Engineer: The target is a HypC/HybG/HupF family hydrogenase formation chaperone from Alphaproteobacteria: MCIAVPAEVVSSDGMTALVDVYGDRFRVDLTMMSEQVAPGDFLAVQARRFAVTKIAREEAEAARAFFEDIFPELAARVRGAGIEPAP

The starting design is an antibody Fv: VH: QVQLVQSGAEVKKPGSSVKVSCKTSGGSFSDYYYNWVRQAPGQGPEWMGRVFPKDGKTNYAQKFQGRITITADKSTSTAYMELSSLTSEDTAIYYCARSDDEELPIDFDYWGQGTLVTVSS VL: QSVLTQPPSASGTPGQRVTISCSGSSSNTWFFLVNWYQHLPGTAPKLLMSSDNSRASGVPARFSGSKSGTSASLAISGLRSEDEADYYCASVDYRLHAFVFGGGTKLTVL

In silico complex, binder last:
């Protein structure tokens, strides 16, 4: 299970959401969520599959800055900056 | 075998500085982060900062910004931590600990033996 | 005060199962992985569990870890006298911009 990453909601059908992480868009499962989600919300997403909770924009930005500074290799892989996913 | 060997115990007066060394052997020095963690009596460990010797990049905990300097000397495979403006609250055992540079580098896999720093007037 | 809260003590008898909890928050254990360290008196801490539930090299299978929400747990089954030590959970905190450790749990084997 990977570290949760902040992802911005693009659209939602209530069961899943299309999210954006650094321009990379994929669908995530909302069944663990206790709140409804809307476009523009930020979610903590695990394994590129599961939304865990909603996070405020300020918190998402702080977590992203910390992630990029302390986990630079992982941040580069999440951005897709030429690092292949580990097997 | 990887080993981290630290400099000896220090007794310091308030307002002074201390510099602790951490010499490594048995592995690649420049491919790992060297972290500094202290533990005061009766308290849990406290992370202070780290250095990546390959490029000298550092990260410092906000609490220590402005009075900590962490460096690495690749020619001697030695990391250093200097803490200035000491107070009695800085009395602790100071450890160096290694972590790798990969995507989930939160594992401190090898630790030095610790260096006791006592700050008293 | 640590941002990761552990009970200050735990105890058990040989052969029992004990658990040690670690309570964090949204800026640390909820968001990030949790490690566990074992600290024997007079020595440096030693990595015990990595990434919530992966045992470090040489750690017996009777040690296991788990995490749910913001809380992590270390379980020791088949308790042995050599397990008597201090145990620390560890993670990172994005608000503090730091690696963080729990206050520790002293495990006594009766």
């Amino acid at each position: 299970m990977c570290i949760a990453v902040p992802a911005e909601v693009v659209s939602s059908d209530g069961m899943t959401a299309l999210v954006d992480v650094y321009g990379d868009r994929f669908r995530v499962d909302l069944t663990m969520m206790s709140e409804q989600v809307a476009p523009g919300d930020f979610l903590a997403v695990q394994a590129r599959r599961f939304a865990v909770t909603k996070i405020a924009r300020e918190e998402a930005e702080a977590a992203r800055a910390f992630f990029e500074d302390i986990f630079p290799e992982l941040a580069a892989r999440v951005r897709g900056a030429g690092i292949e996913p580990a097997p | 075998q990887v080993q981290l060997v630290q400099s000896g115990a220090e007794v310091k007066k308030p307002g002074s500085s201390v510099k602790v060394s951490c010499k490594t052997s048995g592995g690649s020095f420049s491919d790992y982060y060297y972290n500094w963690v202290r533990q005061a009596p009766g308290q849990g460990p406290e992370w202070m900062g780290r250095v990546f010797p390959k490029d000298g990049k550092t990260n410092y905990a906000q609490k220590f910004q402005g009075r900590i300097t962490i460096t690495a000397d690749k020619s001697t495979s030695t990391a250093y931590m200097e803490l200035s403006s000491l107070t009695s609250e800085d009395t602790a055992i100071y450890y160096c600990a290694r972590s790798d540079d990969e995507e989930l580098p939160i594992d401190f896999d090898y630790w030095g033996q610790g260096t006791l720093v006592t700050v008293s007037s | 005060q640590s941002v990761l809260t552990q009970p200050p003590s735990a105890s058990g008898t040989p052969g029992q199962r004990v658990t040690i909890s670690c309570s964090g928050s949204s800026s640390n254990t909820w968001f990030f992985l949790v490690n566990w360290y074992q600290h024997l008196p007079g020595t440096a801490p030693k990595l015990l569990m990595s990434s919530d539930n992966s045992r470090a090299s040489g750690v017996p299978a009777r040690f296991s870890g788990s995490k749910s929400g913001t809380s992590a747990s270390l379980a020791i089954s088949g308790l042995r006298s050599e397990d008597e030590a201090d145990y620390y959970c560890a993670s990172v905190d994005y608000r503090l911009h730091a690696f963080v450790f729990g206050g520790g749990t002293k495990l006594t084997v009766l």

How does it sit?

Analyst: Every structure and outcome here is a computational prediction, with no assay behind it. Numbering is sequential along each chain; H: and L: mark the antibody's heavy and light chains, and unprefixed residues are the target's.

The light chain's first loop covers the target's N-terminal stretch and nearby strands, while its third lies along the helix from Glu59 to Ile70. The heavy chain meets Asp69, Ile70, Phe71 and Arg77.

Engineer: The first trial puts arginine in place of L:Phe31 and tryptophan in place of L:Tyr94. Is binding increased, decreased or unchanged?

Analyst: Decreased, by prediction. L:Phe31 packs against Ala4, Pro6 and Ile55, with a backbone hydrogen bond to Ala4; arginine merely grazes Val52 and Thr53. Tryptophan stays on the helix but loses Glu59, and the pose shifts. Either mutation could be responsible.

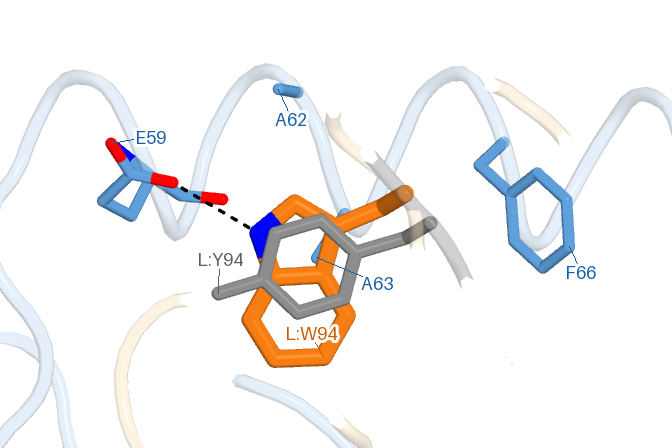
Tryptophan in place of L:Tyr94 near Glu59, Ala62, Ala63 and Phe66, with the old side chain gray, the new orange and the target blue. The close-ups each come from a single predicted structure, whose polar contacts are dashed; a bond that most other predictions lack is treated as absent in the text.

Engineer: With asparagine in place of H:Lys57, leucine in place of H:Ile106 and tyrosine in place of L:Arg95, is affinity gained or lost?

Analyst: Predicted affinity falls sharply, and no reliable pose emerges. The original residues provide salt bridges to Asp69 and Glu59 and packing on Phe71. Removing both positive charges may hurt beside this acidic helix.

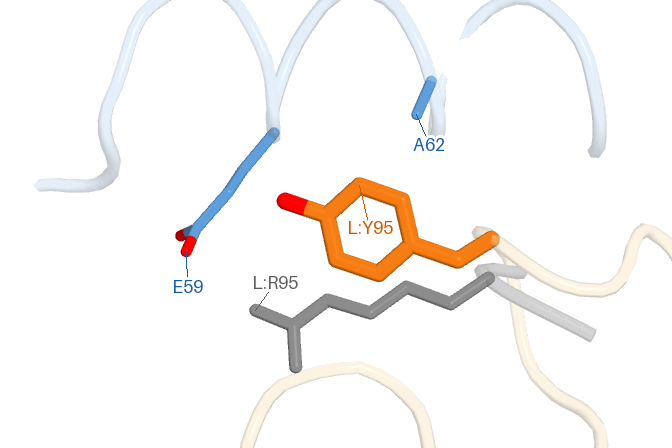
Tyrosine in place of L:Arg95, with Glu59 and Ala62.

Engineer: Do isoleucine in place of H:Pro105 and leucine in place of both L:Val92 and L:His97 weaken or strengthen the grip?

Analyst: They greatly weaken the modelled grip, leaving the pose uncertain. The proline and valine touch Phe71, and the histidine hydrogen-bonds to Asp69, which leucine's side chain cannot do.

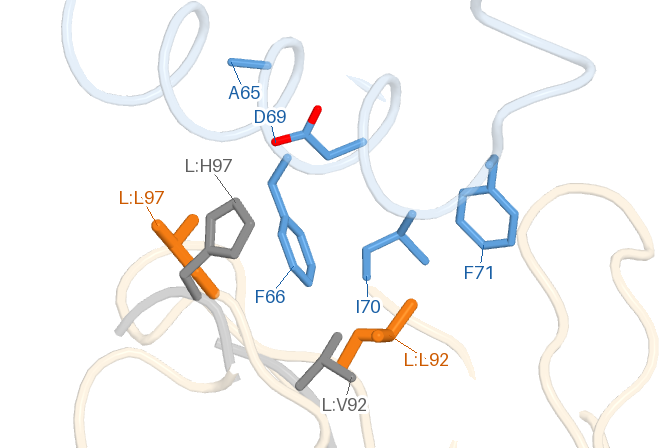
Leucine in place of L:His97 and L:Val92, with Phe66, Asp69, Ile70 and Phe71.

Engineer: For tighter binding, is it worth making glutamate in place of H:Arg50, aspartate in place of H:Glu103 and asparagine in place of L:Tyr94?

Analyst: No, it is expected to bind far worse, with no dependable pose. H:Arg50 hydrogen-bonds to Ile70's backbone, H:Glu103 pairs with Arg77, and L:Tyr94 covers the helix. Charge reversal, shorter reach and ring loss could each contribute.

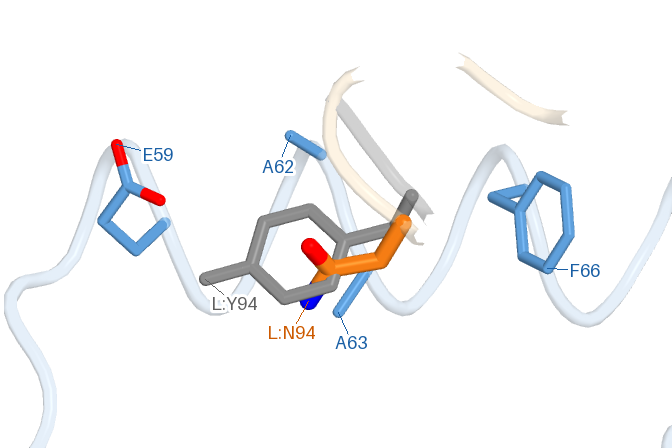
Asparagine in place of L:Tyr94, laid onto the earlier pose beside Glu59, Ala62, Ala63 and Phe66.

Engineer: Are glycine in place of L:Val92 and lysine in place of L:Arg95 bad news?

Analyst: Neither good nor bad: predicted binding is about level. Lysine preserves the Glu59 salt bridge. Glycine gives up Phe66 and Phe71, though H:Glu102 now reaches Phe71, perhaps compensating. The starting design remains the best design so far.

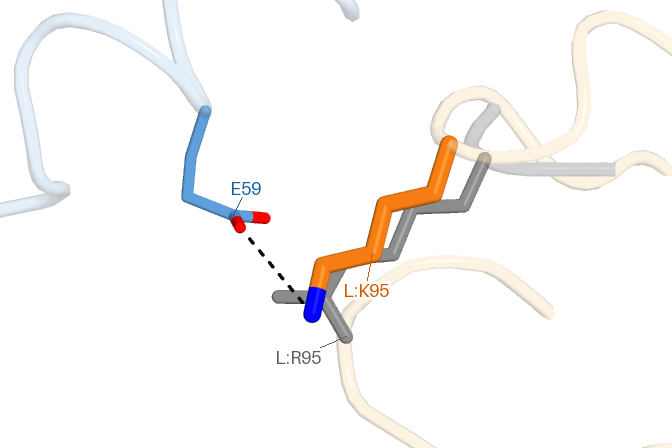
Lysine in place of L:Arg95, with Glu59.

Engineer: How would you classify threonine in place of H:Arg50 with serine in place of L:Tyr94?

Analyst: As a large decrease in computed binding, without a trustworthy pose. These short side chains probably cannot reproduce the arginine's reach to Ile70 or the ring's coverage of the helix.

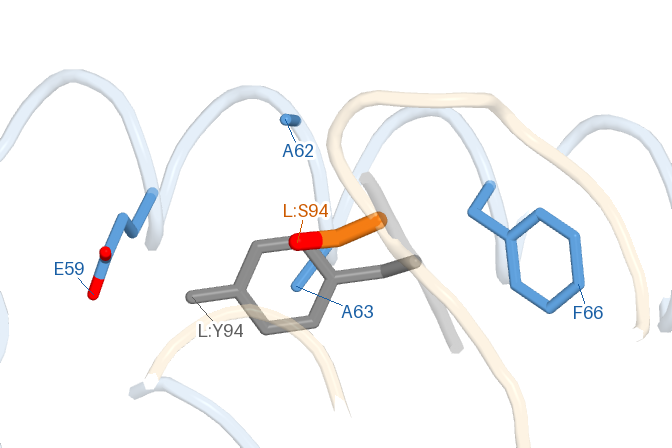
Serine in place of L:Tyr94, with Glu59, Ala62, Ala63 and Phe66.

Engineer: What happens to affinity with alanine in place of H:Ser99, isoleucine in place of H:Asp107 and phenylalanine in place of L:Tyr94?

Analyst: It gains predicted affinity, becoming the best design so far. Phenylalanine loses the Glu59 hydrogen bond but keeps the helix packing, so the hydroxyl seems dispensable. Neither heavy-chain position steadily touches the target, though they may reshape their loop: H:Leu104 now meets Phe71. L:Phe31 and L:Phe32 also gain Phe67.

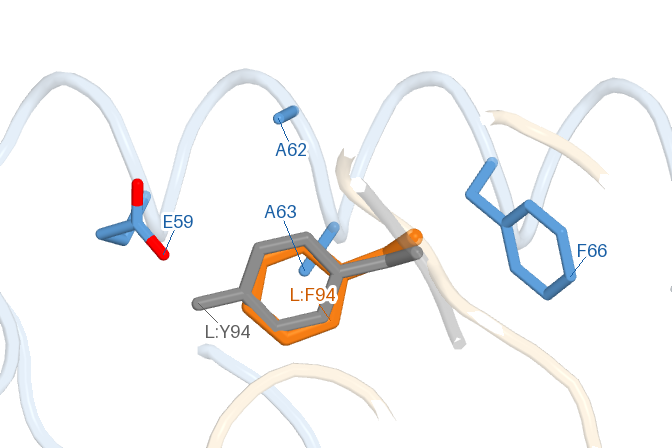
Phenylalanine in place of L:Tyr94, with Glu59, Ala62, Ala63 and Phe66.

Engineer: Is the grip weaker or stronger with phenylalanine in place of H:Arg50 and tyrosine in place of L:Leu33?

Analyst: Much weaker in the prediction, with no settled pose. L:Leu33 rests on Met1 and Ile3. Phenylalanine cannot supply the arginine's hydrogen bond, a plausible cause, though the mutations are not separated.

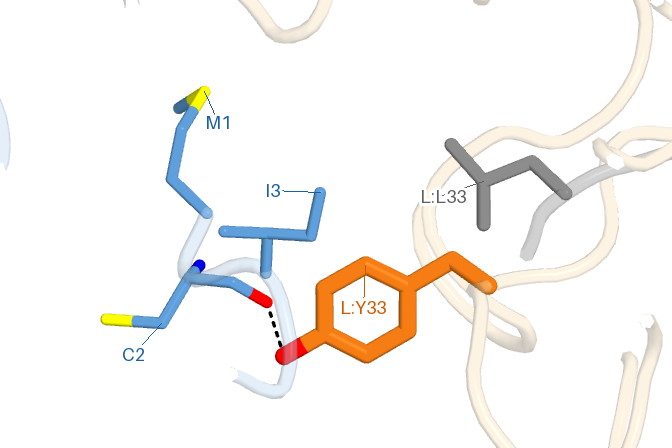
Tyrosine in place of L:Leu33, with Met1, Cys2 and Ile3.

Engineer: Is aspartate in place of L:Asn53 with lysine in place of L:His97 worth synthesizing?

Analyst: No, predicted binding is far poorer and the pose unresolved. L:Asn53 has no steady contact, whereas the histidine fits against Phe66, Asp69 and Ile70. Flexible lysine may be a poor substitute for that compact polar ring.

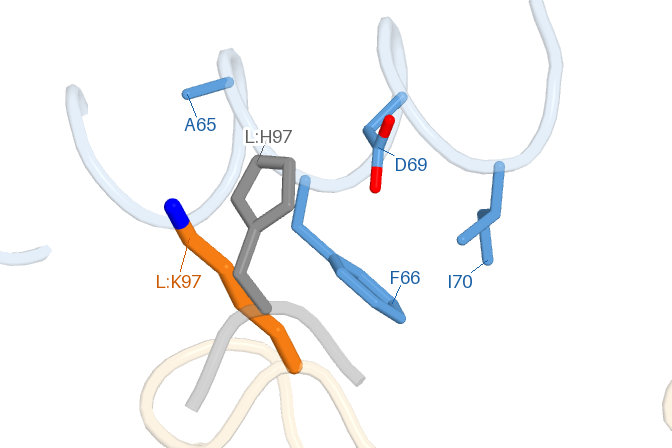
Lysine in place of L:His97, with Ala65, Phe66, Asp69 and Ile70.

Engineer: Do isoleucine in place of H:Glu102 and tryptophan in place of L:Phe99 spell trouble?

Analyst: No, the prediction is good news, and this becomes the best design so far. Isoleucine packs against Glu73, which glutamate only brushes, possibly relieving repulsion between like charges. Tryptophan keeps the Ile70 contact with a broader ring, and H:Tyr33 gains packing on Glu73.

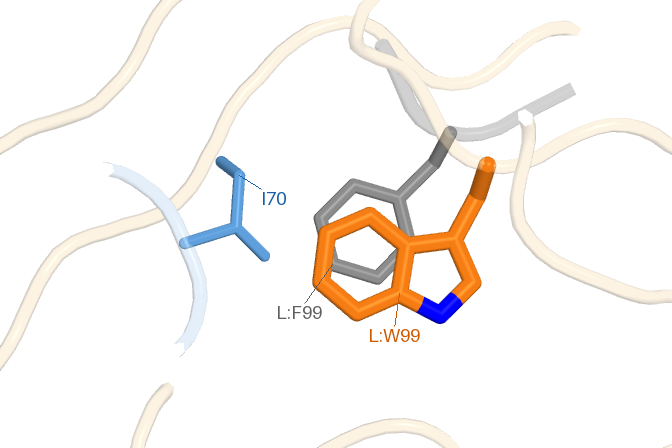
Tryptophan in place of L:Phe99, with Ile70.

Engineer: Does binding rise, fall or hold with glutamine in place of H:Glu103 and lysine in place of L:Phe31?

Analyst: Computed binding falls steeply. Neutral glutamine loses the Arg77 salt bridge. Lysine touches Ile3 and Phe67 but loses the Ala4 backbone bond and much of the ring's packing, suggesting that this nonpolar patch suits a charge poorly.

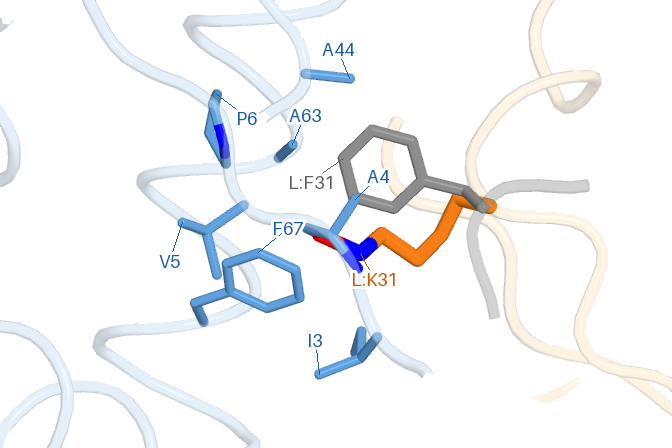
Lysine in place of L:Phe31, with Ile3, Ala4, Val5, Pro6 and Phe67.

Engineer: Do alanine in place of H:Asp109 and glycine in place of L:Asn53 gain or lose affinity?

Analyst: They lose predicted affinity. The aspartate has no steady contact, and the asparagine only skims Met1. L:Leu33 slips off Ile3, but the contacts explain little here.

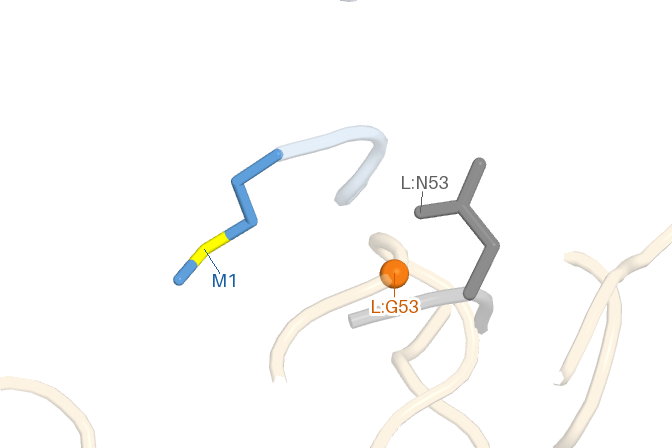
Glycine in place of L:Asn53, with Met1.

Engineer: How does the grip respond to serine in place of H:Ala99, glycine in place of L:Asn53 and aspartate in place of L:Ser54?

Analyst: The modelled grip weakens greatly. None of the new residues holds the target, yet H:Tyr33 loses Glu73 and H:Glu103 loses its Arg77 salt bridge. The effect looks indirect, perhaps through loop shape.

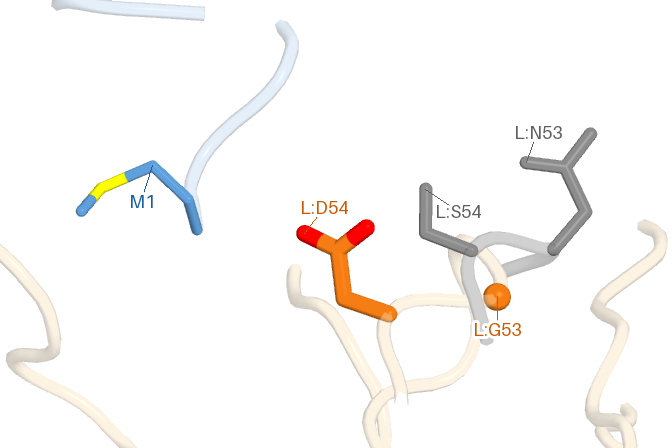
Glycine in place of L:Asn53 and aspartate in place of L:Ser54, with Met1.

Engineer: Would valine in place of H:Lys57, leucine in place of L:Trp30 and tyrosine in place of L:Leu33 be worth making?

Analyst: Likely yes: predicted binding improves, giving a new best design so far. Valine gives up only glancing contacts with Asp69 and Pro72. Leucine keeps Val52 while releasing Ala44 and Thr53, and L:Phe31 picks up Ala44 and Ile55. Tyrosine covers Cys2 and Ile3 instead of Met1 and Ile3. Its acceptance here points to the loss of H:Arg50 as the earlier problem.

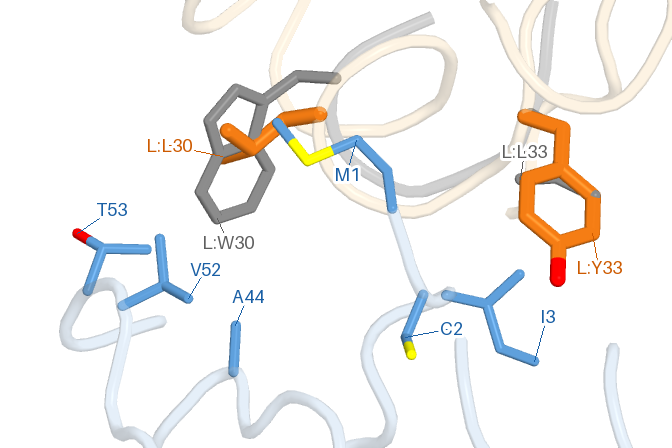
Leucine in place of L:Trp30 and tyrosine in place of L:Leu33, with Met1, Cys2, Ile3, Ala44, Val52 and Thr53.

Engineer: Is serine in place of H:Leu104 with phenylalanine in place of L:Leu30 bad news?

Analyst: Yes, very bad for predicted binding. Phenylalanine adds Thr53 to the Val52 contact, but serine scarcely reaches Phe71, where leucine packs against both it and Ile3. That lost hydrophobic contact is the likelier cause.

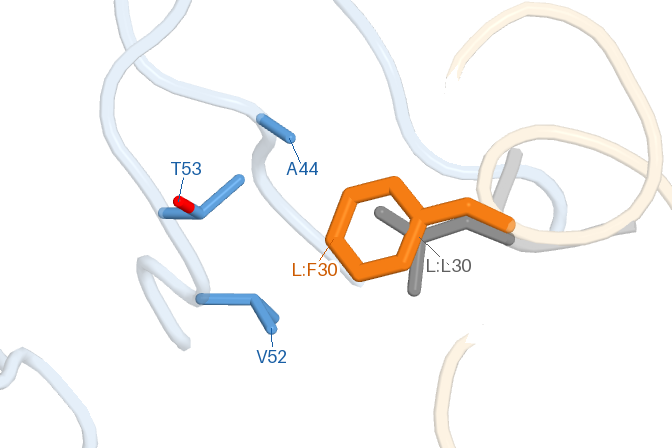
Phenylalanine in place of L:Leu30, with Ala44, Val52 and Thr53.

Engineer: Which design is best overall?

Analyst: The one carrying H:Val57, H:Ala99, H:Ile102, H:Ile107, L:Leu30, L:Tyr33, L:Phe94 and L:Trp99. It is predicted to bind far better than the start, with a confidently modelled interface: VH: QVQLVQSGAEVKKPGSSVKVSCKTSGGSFSDYYYNWVRQAPGQGPEWMGRVFPKDGVTNYAQKFQGRITITADKSTSTAYMELSSLTSEDTAIYYCARADDIELPIIFDYWGQGTLVTVSS VL: QSVLTQPPSASGTPGQRVTISCSGSSSNTLFFYVNWYQHLPGTAPKLLMSSDNSRASGVPARFSGSKSGTSASLAISGLRSEDEADYYCASVDFRLHAWVFGGGTKLTVL

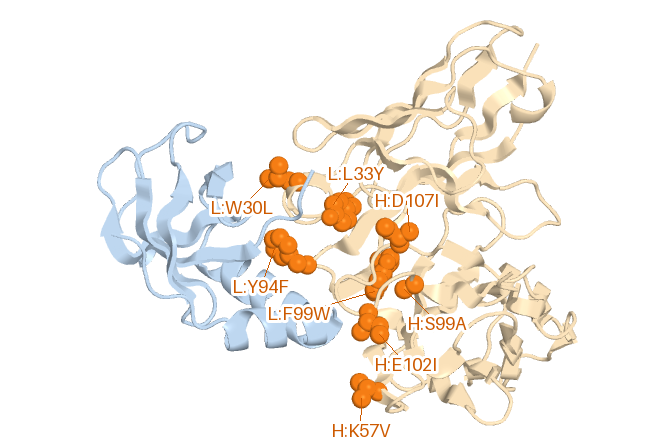
The final complex, target pale blue and binder pale orange, with side chains that differ from the start as orange spheres.

Engineer: What does this target want from a binder?

Analyst: The predictions favor hydrophobic coverage with well-placed polar anchors, although the mutations come in groups, so individual preferences are inferred. Aromatic rings suit L:Phe31 by Ala4, L:Phe32 by Phe66 and Phe71, L:Phe94 on the helix and L:Trp99 on Ile70. Nonpolar side chains suit H:Leu104, H:Pro105 and H:Ile106 around Phe71, and H:Ile102 against Glu73.

They also favor keeping H:Arg50 and L:His97 for hydrogen bonds around Asp69 and Ile70, and H:Glu103 opposite Arg77. Avoid replacing those anchors, putting a positive charge at L:Phe31, or putting small polar residues at L:Phe94 or H:Leu104. Even loop positions that hardly touch the target, such as L:Asn53, deserve caution.